Student: The target is a gamma-butyrobetaine hydroxylase-like N-terminal domain-containing protein, and the binder is a nanobody.

Target sequence: MARPWPETLDFSSADKRLHVRFDDGQAFEIPFETLRVESPSAEVQGHGPGEKKMVTGKKNVGVRAAEPVGRYAVRILFDDGHDSGLFTWDYLYALGEAAR

Starting design: QLQLVESGGGLVQPGGSLRLSCEASGFTLSDFTTGWYRQAPGKQRELVAFIDTGGSINYADSVKGRFTISRDNAKNTVYLQMNSLRPEDTAIYYCAKEEVDNPDGRIILVFYWGKGTPVTVSS

Predicted starting complex, target first:
Amino acid sequence: MARPWPETLDFSSADKRLHVRFDDGQAFEIPFETLRVESPSAEVQGHGPGEKKMVTGKKNVGVRAAEPVGRYAVRILFDDGHDSGLFTWDYLYALGEAAR
Amino acid sequence: QLQLVESGGGLVQPGGSLRLSCEASGFTLSDFTTGWYRQAPGKQRELVAFIDTGGSINYADSVKGRFTISRDNAKNTVYLQMNSLRPEDTAIYYCAKEEVDNPDGRIILVFYWGKGTPVTVSS
């Protein structure tokens, strides 16, 4: 199955959401809180099944930067100092679908 | 009007060479990470090579040593020199630019794609 490629990622501080459009015509709005809570980092996901950590208190978390990594992912730098999650385009698509 | 126009594709025998060009208009190429991607029929689009704003160059492993990306800032054009071509290099080749823009209160990442230029490697 073809991998959707993003056309635009728009991290909006005003509404605390990532607005993403993919080249298959799908568009999603993903709250920054969701990105932070579901970050694909060892800090959040742990090192094995069932080790995912509950992350709380992130309702107002911001994004201070976003960096393309390896052309297939973006590193999101949150204003709480969390920067270890690499969000692949496939992962963002899955989060967007789940957030509907 | 932002445009990326690829050219130089065509039919070539295995072991042959082609040079692809991507001319940009409406913006300055050297201000952005730009590169070449390809998509074979029924396959996912994949990275071939890119040049970042600092001039660092990266290649996909499958083309390293055979393909060379370069940029001519005076012509606002990025090139892909493809040598020792193989049938598996058959694809539509796309030029792309990646933009990160930070207007007040937002961070925006945009991919701009050209129309593509087809390359067929066949005897």
């Amino acid at each position: 199955m073809a991998r959707p490629w993003p056309e635009t990622l728009d991290f909006s501080s005003a509404d605390k959401r990532l607005h993403v459009r993919f080249d298959d015509g799908q568009a999603f709005e993903i709250p920054f809180e969701t990105l932070r809570v579901e970050s694909p980092s060892a800090e959040v996901q742990g090192h094995g099944p069932g080790e995912k950590k509950m992350v709380t208190g992130k309702k107002n978390v911001g994004v201070r930067a976003a960096e393309p990594v390896g052309r297939y992912a973006v590193r999101i730098l949150f204003d709480d100092g969390h920067d270890s999650g690499l969000f692949t385009w496939d992962y963002l698509y899955a989060l967007g679908e789940a957030a509907r | 009007q932002l445009q990326l126009v690829e050219s130089g594709g065509g039919l070539v025998q295995p072991g042959g060479s082609l040079r692809l060009s991507c001319e940009a208009s409406g913006f300055t190429l050297s201000d952005f990470t730009t590169g070449w991607y390809r998509q074979a029929p029924g396959k996912q689009r994949e990275l071939v090579a890119f040049i970042d704003t600092g001039g660092s160059i990266n290649y996909a492993d499958s083309v390293k040593g055979r393909f060379t990306i370069s940029r001519d800032n005076a012509k606002n054009t990025v090139y892909l020199q493809m040598n020792s071509l193989r049938p598996e290099d058959t694809a539509i080749y796309y030029c792309a630019k990646e933009e990160v823009d930070n207007p007040d209160g937002r961070i925006i990442l945009v991919f701009y794609w050209g129309k593509g230029t087809p390359v067929t490697v066949s005897s």

How do the two fit together?

Tutor: The structures and binding effects are all computed rather than measured, so they may be mistaken. Numbering is sequential along each chain, not by an antibody scheme.

The binder's CDR3 loop runs along a target strand: its G105, I107, L109 and F111 make backbone hydrogen bonds with target S13, F11, L9 and E7, respectively. Binder R106 forms a salt bridge with target D10. Binder L47, F50 and E98 gather around target R71, while framework residues Y37 and W113 rest against target W5.

Student: If the binder carried I107->R, would its binding get stronger?

Tutor: No, it is predicted to weaken greatly. I107 nestles against target F11, V63, R64 and A65, and with arginine the binder cannot be placed reliably. A long, positive side chain probably suits neither that largely nonpolar patch nor the nearby target R64.

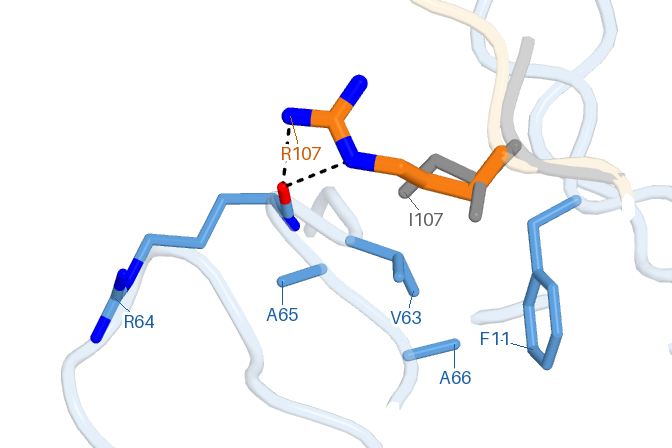
I107->R is shown with target F11, V63, R64 and A65, with the old side chain gray, the new one orange and the target's residues blue. These views use one predicted model apiece and draw its polar contacts as dashes; the text follows the consensus of the predictions, so the two can differ.

Student: True or false: compared with the running best, still the starting design, G105->N changes binding very little.

Tutor: True, as predicted. Both residues make the same hydrogen bond to target S13. It joins backbone to backbone, which may be why the added side chain matters so little. G105 stays.

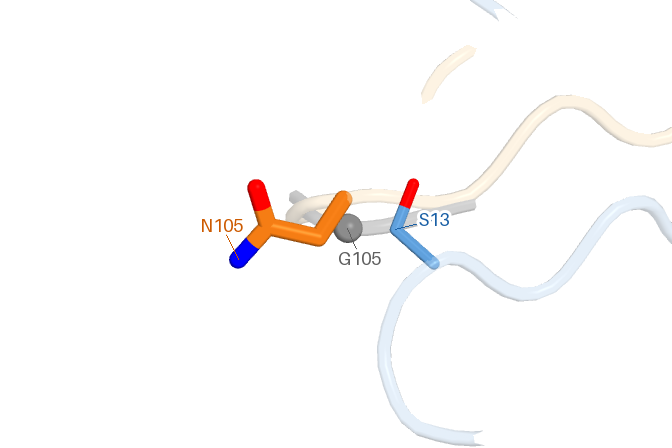
G105->N is shown beside target S13.

Student: Would T33->D, I108->N and F111->L together leave binding any different?

Tutor: Yes, predicted binding is far weaker, with no dependable arrangement of the complex. Beforehand, T33 grazes target R71, I108 lies against target D10, and F111 meets target P6 and W89. Losing nonpolar surface at 108 and 111 could hurt, but this variant cannot separate the three mutations.

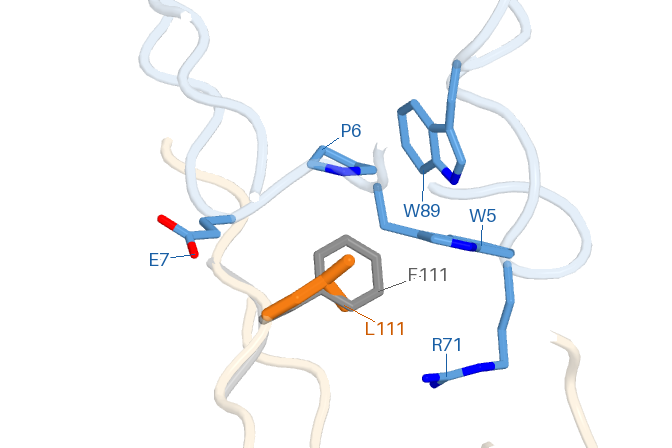
F111->L is shown with target W5, P6, E7 and W89.

Student: If the binder carried V110->S, would it bind more strongly?

Tutor: Yes, it is predicted to, and this variant becomes the running best. Valine and serine both only brush target E7 and T8, so the contacts don't explain the gain. Possibly a small polar side chain is more comfortable beside those polar residues.

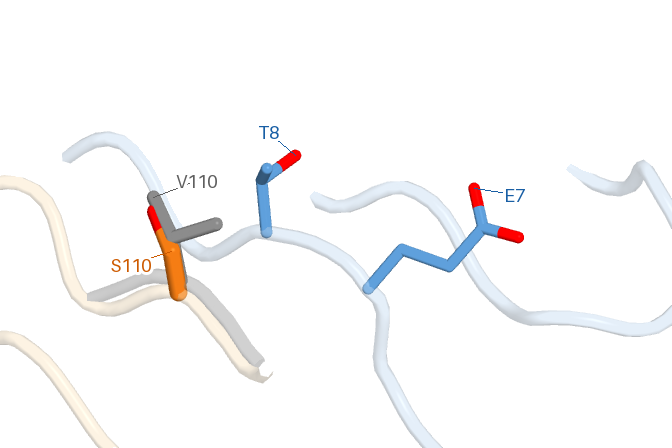
V110->S is shown beside target E7 and T8.

Student: True or false: combining I57->T, V100->I and S110->V changes binding very little.

Tutor: False; modelled binding deteriorates sharply. Position 57 has no lasting target contact either way, position 100 still leans on target P68, and position 110 still skims target E7 and T8. Undoing the helpful serine probably contributes, though it may not account for the whole drop.

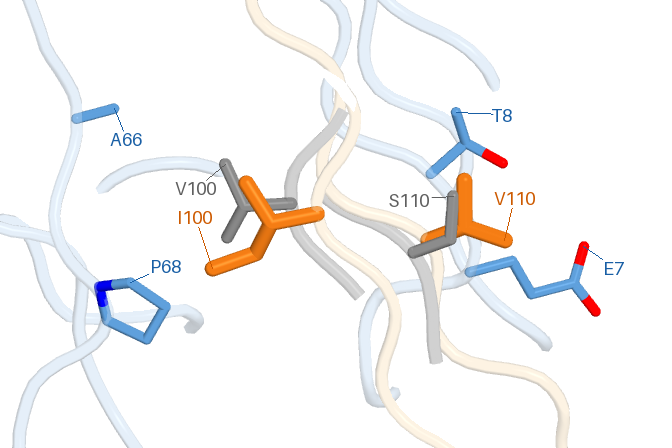
V100->I and S110->V are shown with target E7, T8, A66 and P68.

Student: Would E98->R make the binder hold the target any differently?

Tutor: Yes, much more weakly in the prediction. E98 forms a salt bridge with target R71, whereas arginine loses it and lies against target P68. The likely cost is replacing an attractive charge pair with two neighbouring positive charges.

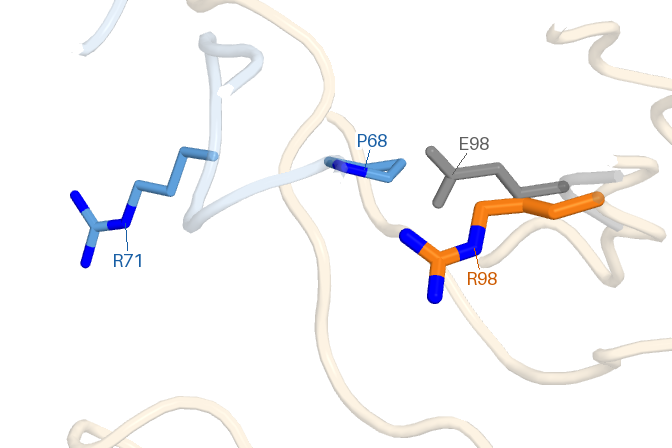
E98->R is shown with target P68 and R71.

Student: Would binding get stronger with L109->Y?

Tutor: No, it is expected to stay about the same, so L109 remains. Leucine's side chain touches target L9 and P68. Tyrosine keeps the backbone bond to target L9 but rests on target P68 and W89, while binder V100 loses its contact with that proline. The gains and losses may cancel.

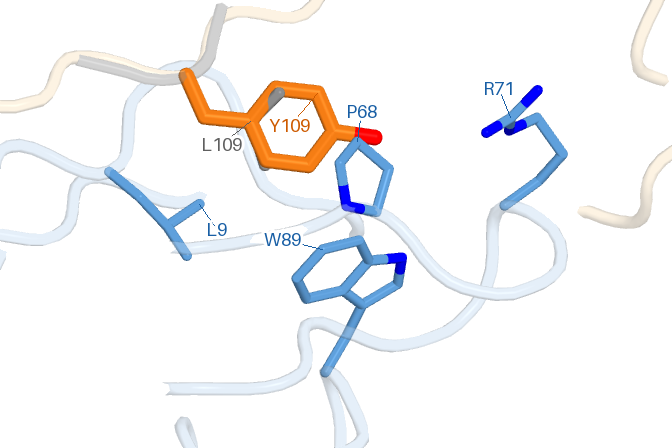
L109->Y is shown with target L9, P68 and W89.

Student: True or false: F50->Q makes very little difference against the running best.

Tutor: False; predicted binding deteriorates. The F50 ring in CDR2 lies against target R71, and glutamine offers that arginine a hydrogen bond instead. Binder V100 also loses touch with target P68. An aromatic face may serve arginine better here than a hydrogen bond that must compete with water.

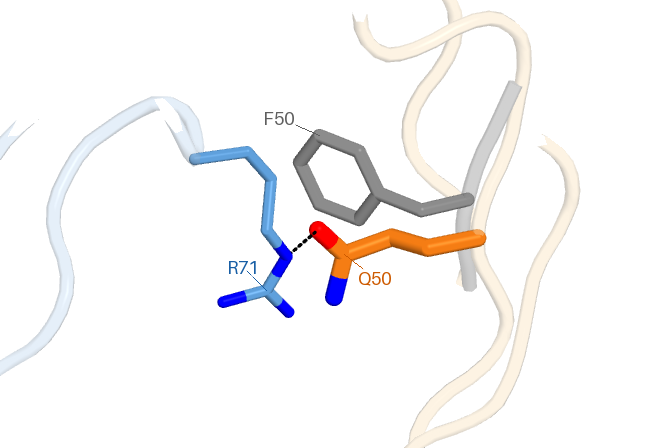
F50->Q is shown beside target R71.

Student: Would T33->V with V100->I leave binding any different?

Tutor: Yes, it is computed to be stronger, and both join S110 in the running best. In CDR1, T33 hardly reaches target R71, whereas valine settles against it. Position 100 goes from resting on target P68 to only grazing target A66 and P68. Better nonpolar contact with the arginine is a plausible reason, but neither mutation is tested alone.

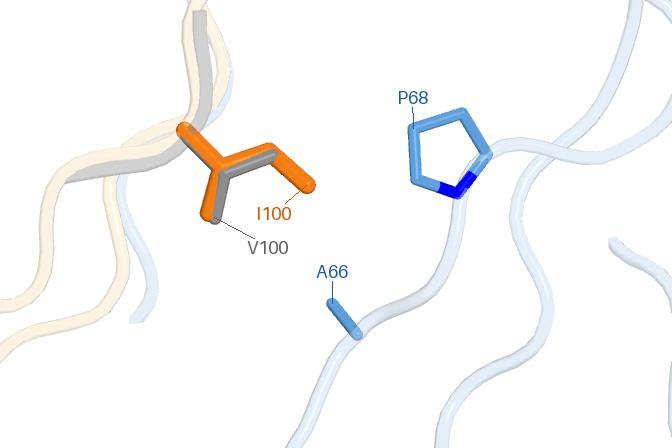
V100->I is shown with target A66 and P68.

Student: If the binder carried F32->Y, would binding strengthen?

Tutor: No, predicted binding stays about level. Neither ring makes sustained contact with the target, so the added hydroxyl seems to have no partner there. F32 is kept.

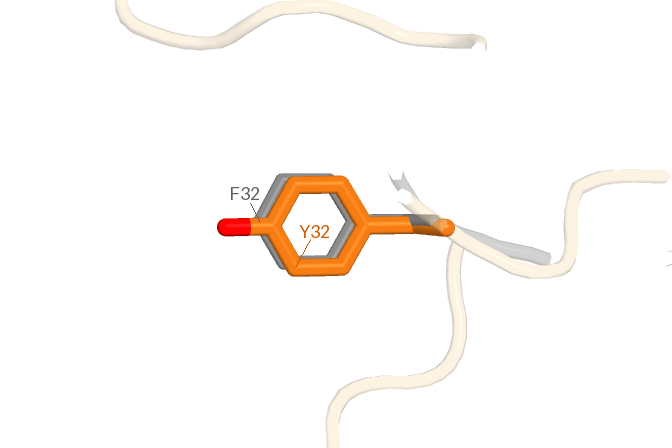
F32->Y is shown with no target residue close enough to be drawn.

Student: True or false: I100->F with I107->V changes binding very little.

Tutor: False; it deteriorates greatly in the prediction. Phenylalanine presses on target A66 and P68, which I100 only brushes. Valine at 107 keeps isoleucine's contacts with target F11 and A65 and adds A66. However, binder G105 loses its backbone bond to target S13. The pair may shift CDR3 enough to loosen that end of the strand pairing.

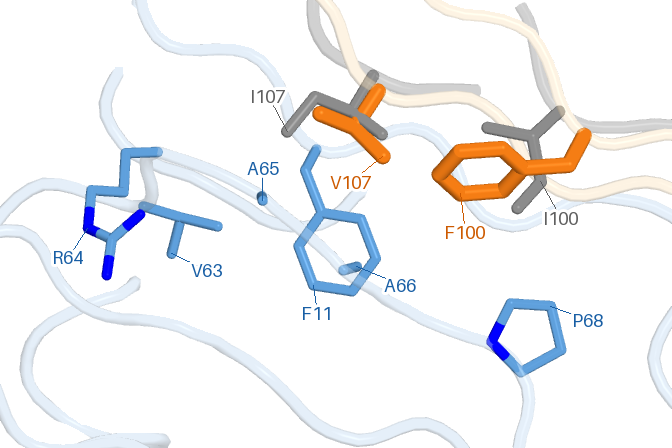
I107->V and I100->F are shown with target F11, A65, A66 and P68.

Student: Would a variant with E98->Q and S110->R bind any differently?

Tutor: Yes, it is predicted to bind far more weakly. Neutral glutamine gives up glutamate's packing and salt bridge with target R71 and touches target P68 instead. Arginine at 110, like serine, scarcely meets target E7 and T8. The lost bridge echoes E98->R, although removing the serine could also matter.

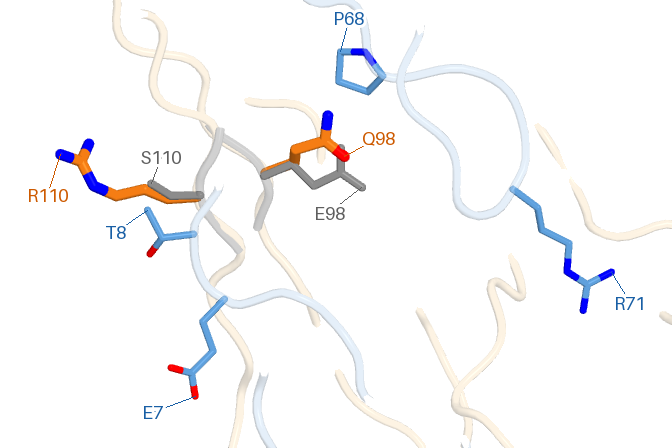
E98->Q and S110->R are shown with target E7, T8, P68 and R71.

Student: If the binder carried F50->L, G105->E and R106->L, would it hold on more tightly?

Tutor: No, expected binding falls steeply, and no reliable binding position emerges. In the running best, F50 rests on target R71, G105 bonds to target S13, and R106 pairs with target D10. These mutations remove the ring and the positive charge while putting an acid near target D10, and any of those changes could be costly.

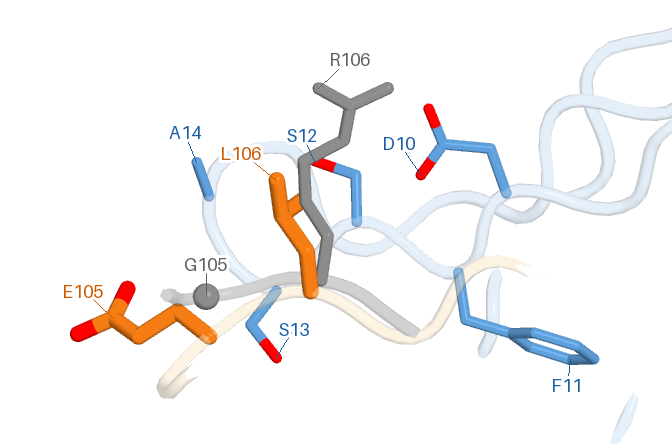
G105->E and R106->L are shown with target D10, F11, S12 and S13.

Student: True or false: V33->T, D101->L and S110->V together have very little effect.

Tutor: False; computed binding is much weaker. Threonine retains only a trace of valine's contact with target R71. Position 101 has no stable target contact in either form, and position 110 still skims target E7 and T8. Elsewhere, binder I107 gains contact with target R64, and binder Q44 stops packing against target R3. The two reversions are plausible causes, but D101->L cannot be cleared.

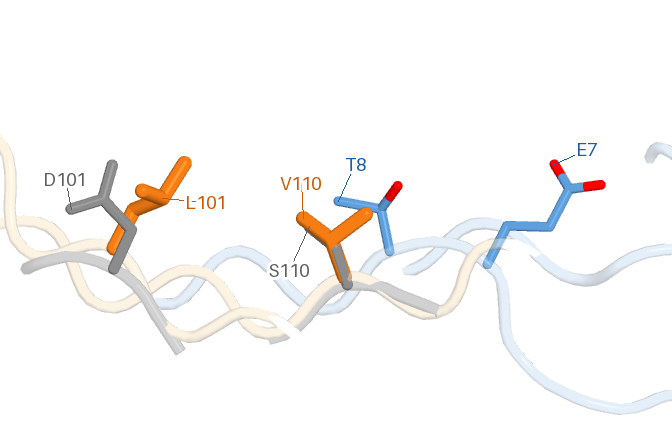
S110->V and D101->L are shown with target E7 and T8.

Student: Would G105->L, R106->P and L109->F leave binding any different?

Tutor: Yes, far weaker by prediction, with the binder's placement too uncertain to read new contacts. Beforehand, G105 bonds to target S13, R106 pairs with target D10, and L109 sits against target L9 and P68. Proline removes the charge and restricts the backbone just as the flexible glycine is lost. That might disrupt the strand pairing, though no single mutation can be blamed.

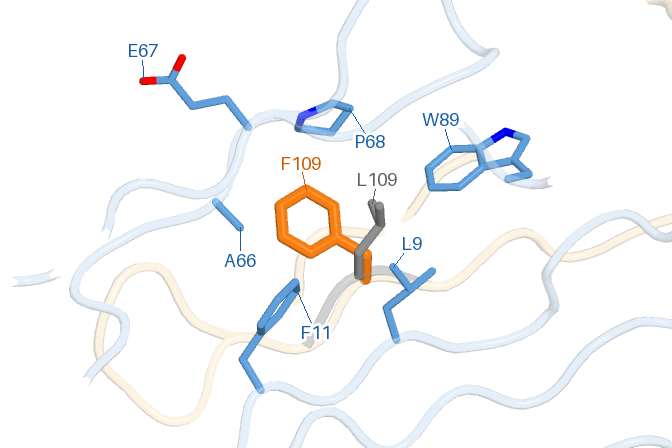
L109->F is shown with target L9, F11, P68 and W89.

Student: If the binder carried D104->R, L109->F and F111->M, would binding get stronger?

Tutor: Yes, it is predicted to, and all three enter the running best. Phenylalanine at 109 keeps leucine's contacts with target L9 and P68 and also reaches target W89. Methionine at 111 gives up that tryptophan but still meets target W5 and P6. Both backbone bonds survive, and neither residue at 104 steadily touches the target.

Positions 109 and 111 may now share the nonpolar surface better, but the credit belongs to the set. F109 is evidently tolerated here, which points suspicion toward G105->L and R106->P in the previous variant.

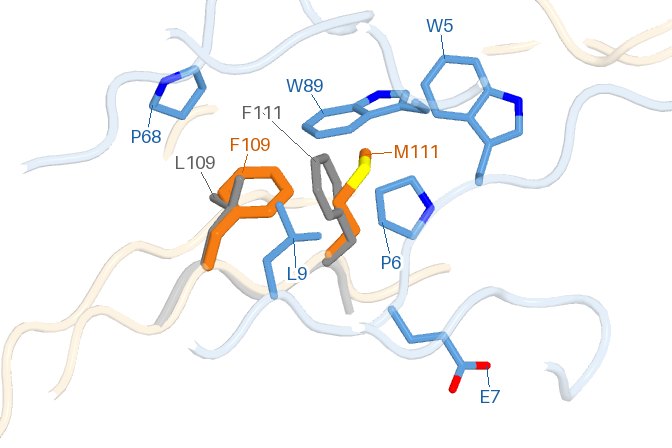
L109->F and F111->M are shown with target W5, P6, L9, P68 and W89.

Student: True or false: compared with the running best, V33->L changes binding very little.

Tutor: False; modelled binding deteriorates. Both side chains lie against target R71, so the contacts give no clear reason. The shorter valine may simply fit that space better.

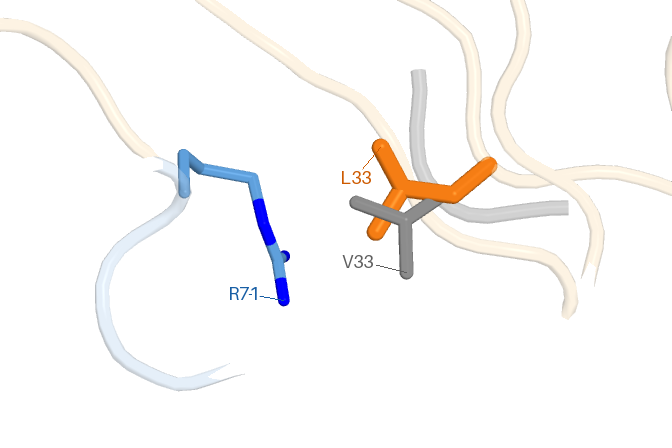
V33->L is shown beside target R71.

Student: Would E98->L, I107->V and M111->W make the binder bind any differently?

Tutor: Yes, it is expected to bind much more weakly, and no trustworthy complex emerges. Leucine cannot replace E98's salt bridge with target R71. Valine shortens the side chain facing target F11, V63 and A65, and tryptophan adds bulk where M111 meets target W5 and P6. The charge loss fits earlier variants, but all three could contribute.

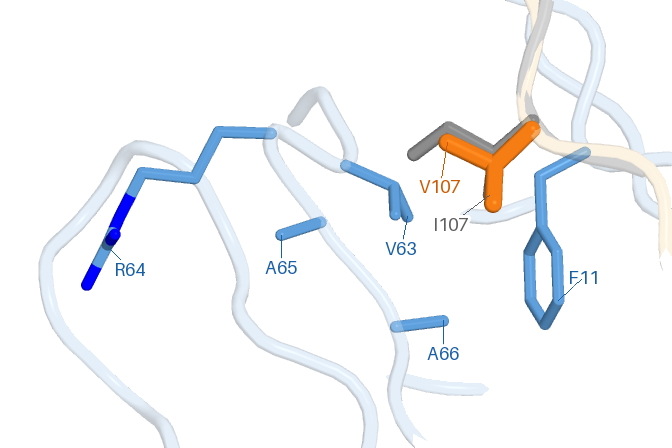
I107->V is shown with target F11, V63 and A65.

Student: Which design is best overall?

Tutor: The one carrying T33->V, V100->I, D104->R, L109->F, V110->S and F111->M. It is predicted to bind far better than the start, with moderate confidence in its modelled interface.

Final design: QLQLVESGGGLVQPGGSLRLSCEASGFTLSDFVTGWYRQAPGKQRELVAFIDTGGSINYADSVKGRFTISRDNAKNTVYLQMNSLRPEDTAIYYCAKEEIDNPRGRIIFSMYWGKGTPVTVSS

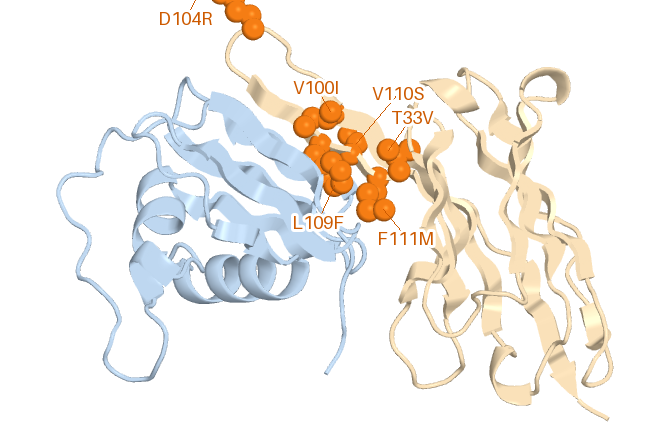
The whole final complex is shown with the target pale blue, the binder pale orange and the side chains that differ from the start as orange spheres.

Student: So what does this target want from a binder?

Tutor: The predictions favor a CDR3 whose backbone pairs with the target from E7 to S13, through binder positions 105, 107, 109 and 111. Nonpolar side chains accompany that pairing: I107 against target F11, V63 and A65, and F109 with M111 across target W5, P6, L9, P68 and W89. Between them, serine is preferred to valine at 110. Binder R106 complements target D10, though its value is never isolated.

Around target R71, they favor a negative charge at binder 98, an aromatic ring at 50 and a compact valine at 33. Framework Y37, R45 and W113 cover target W5 in the final design, but no variant tests them.

They disfavor arginine at 98 or 107, glutamine at 50 and leucine at 33. Combinations that remove the charge at 98, shorten I107, or replace G105 and R106 together are also predicted to bind much more weakly.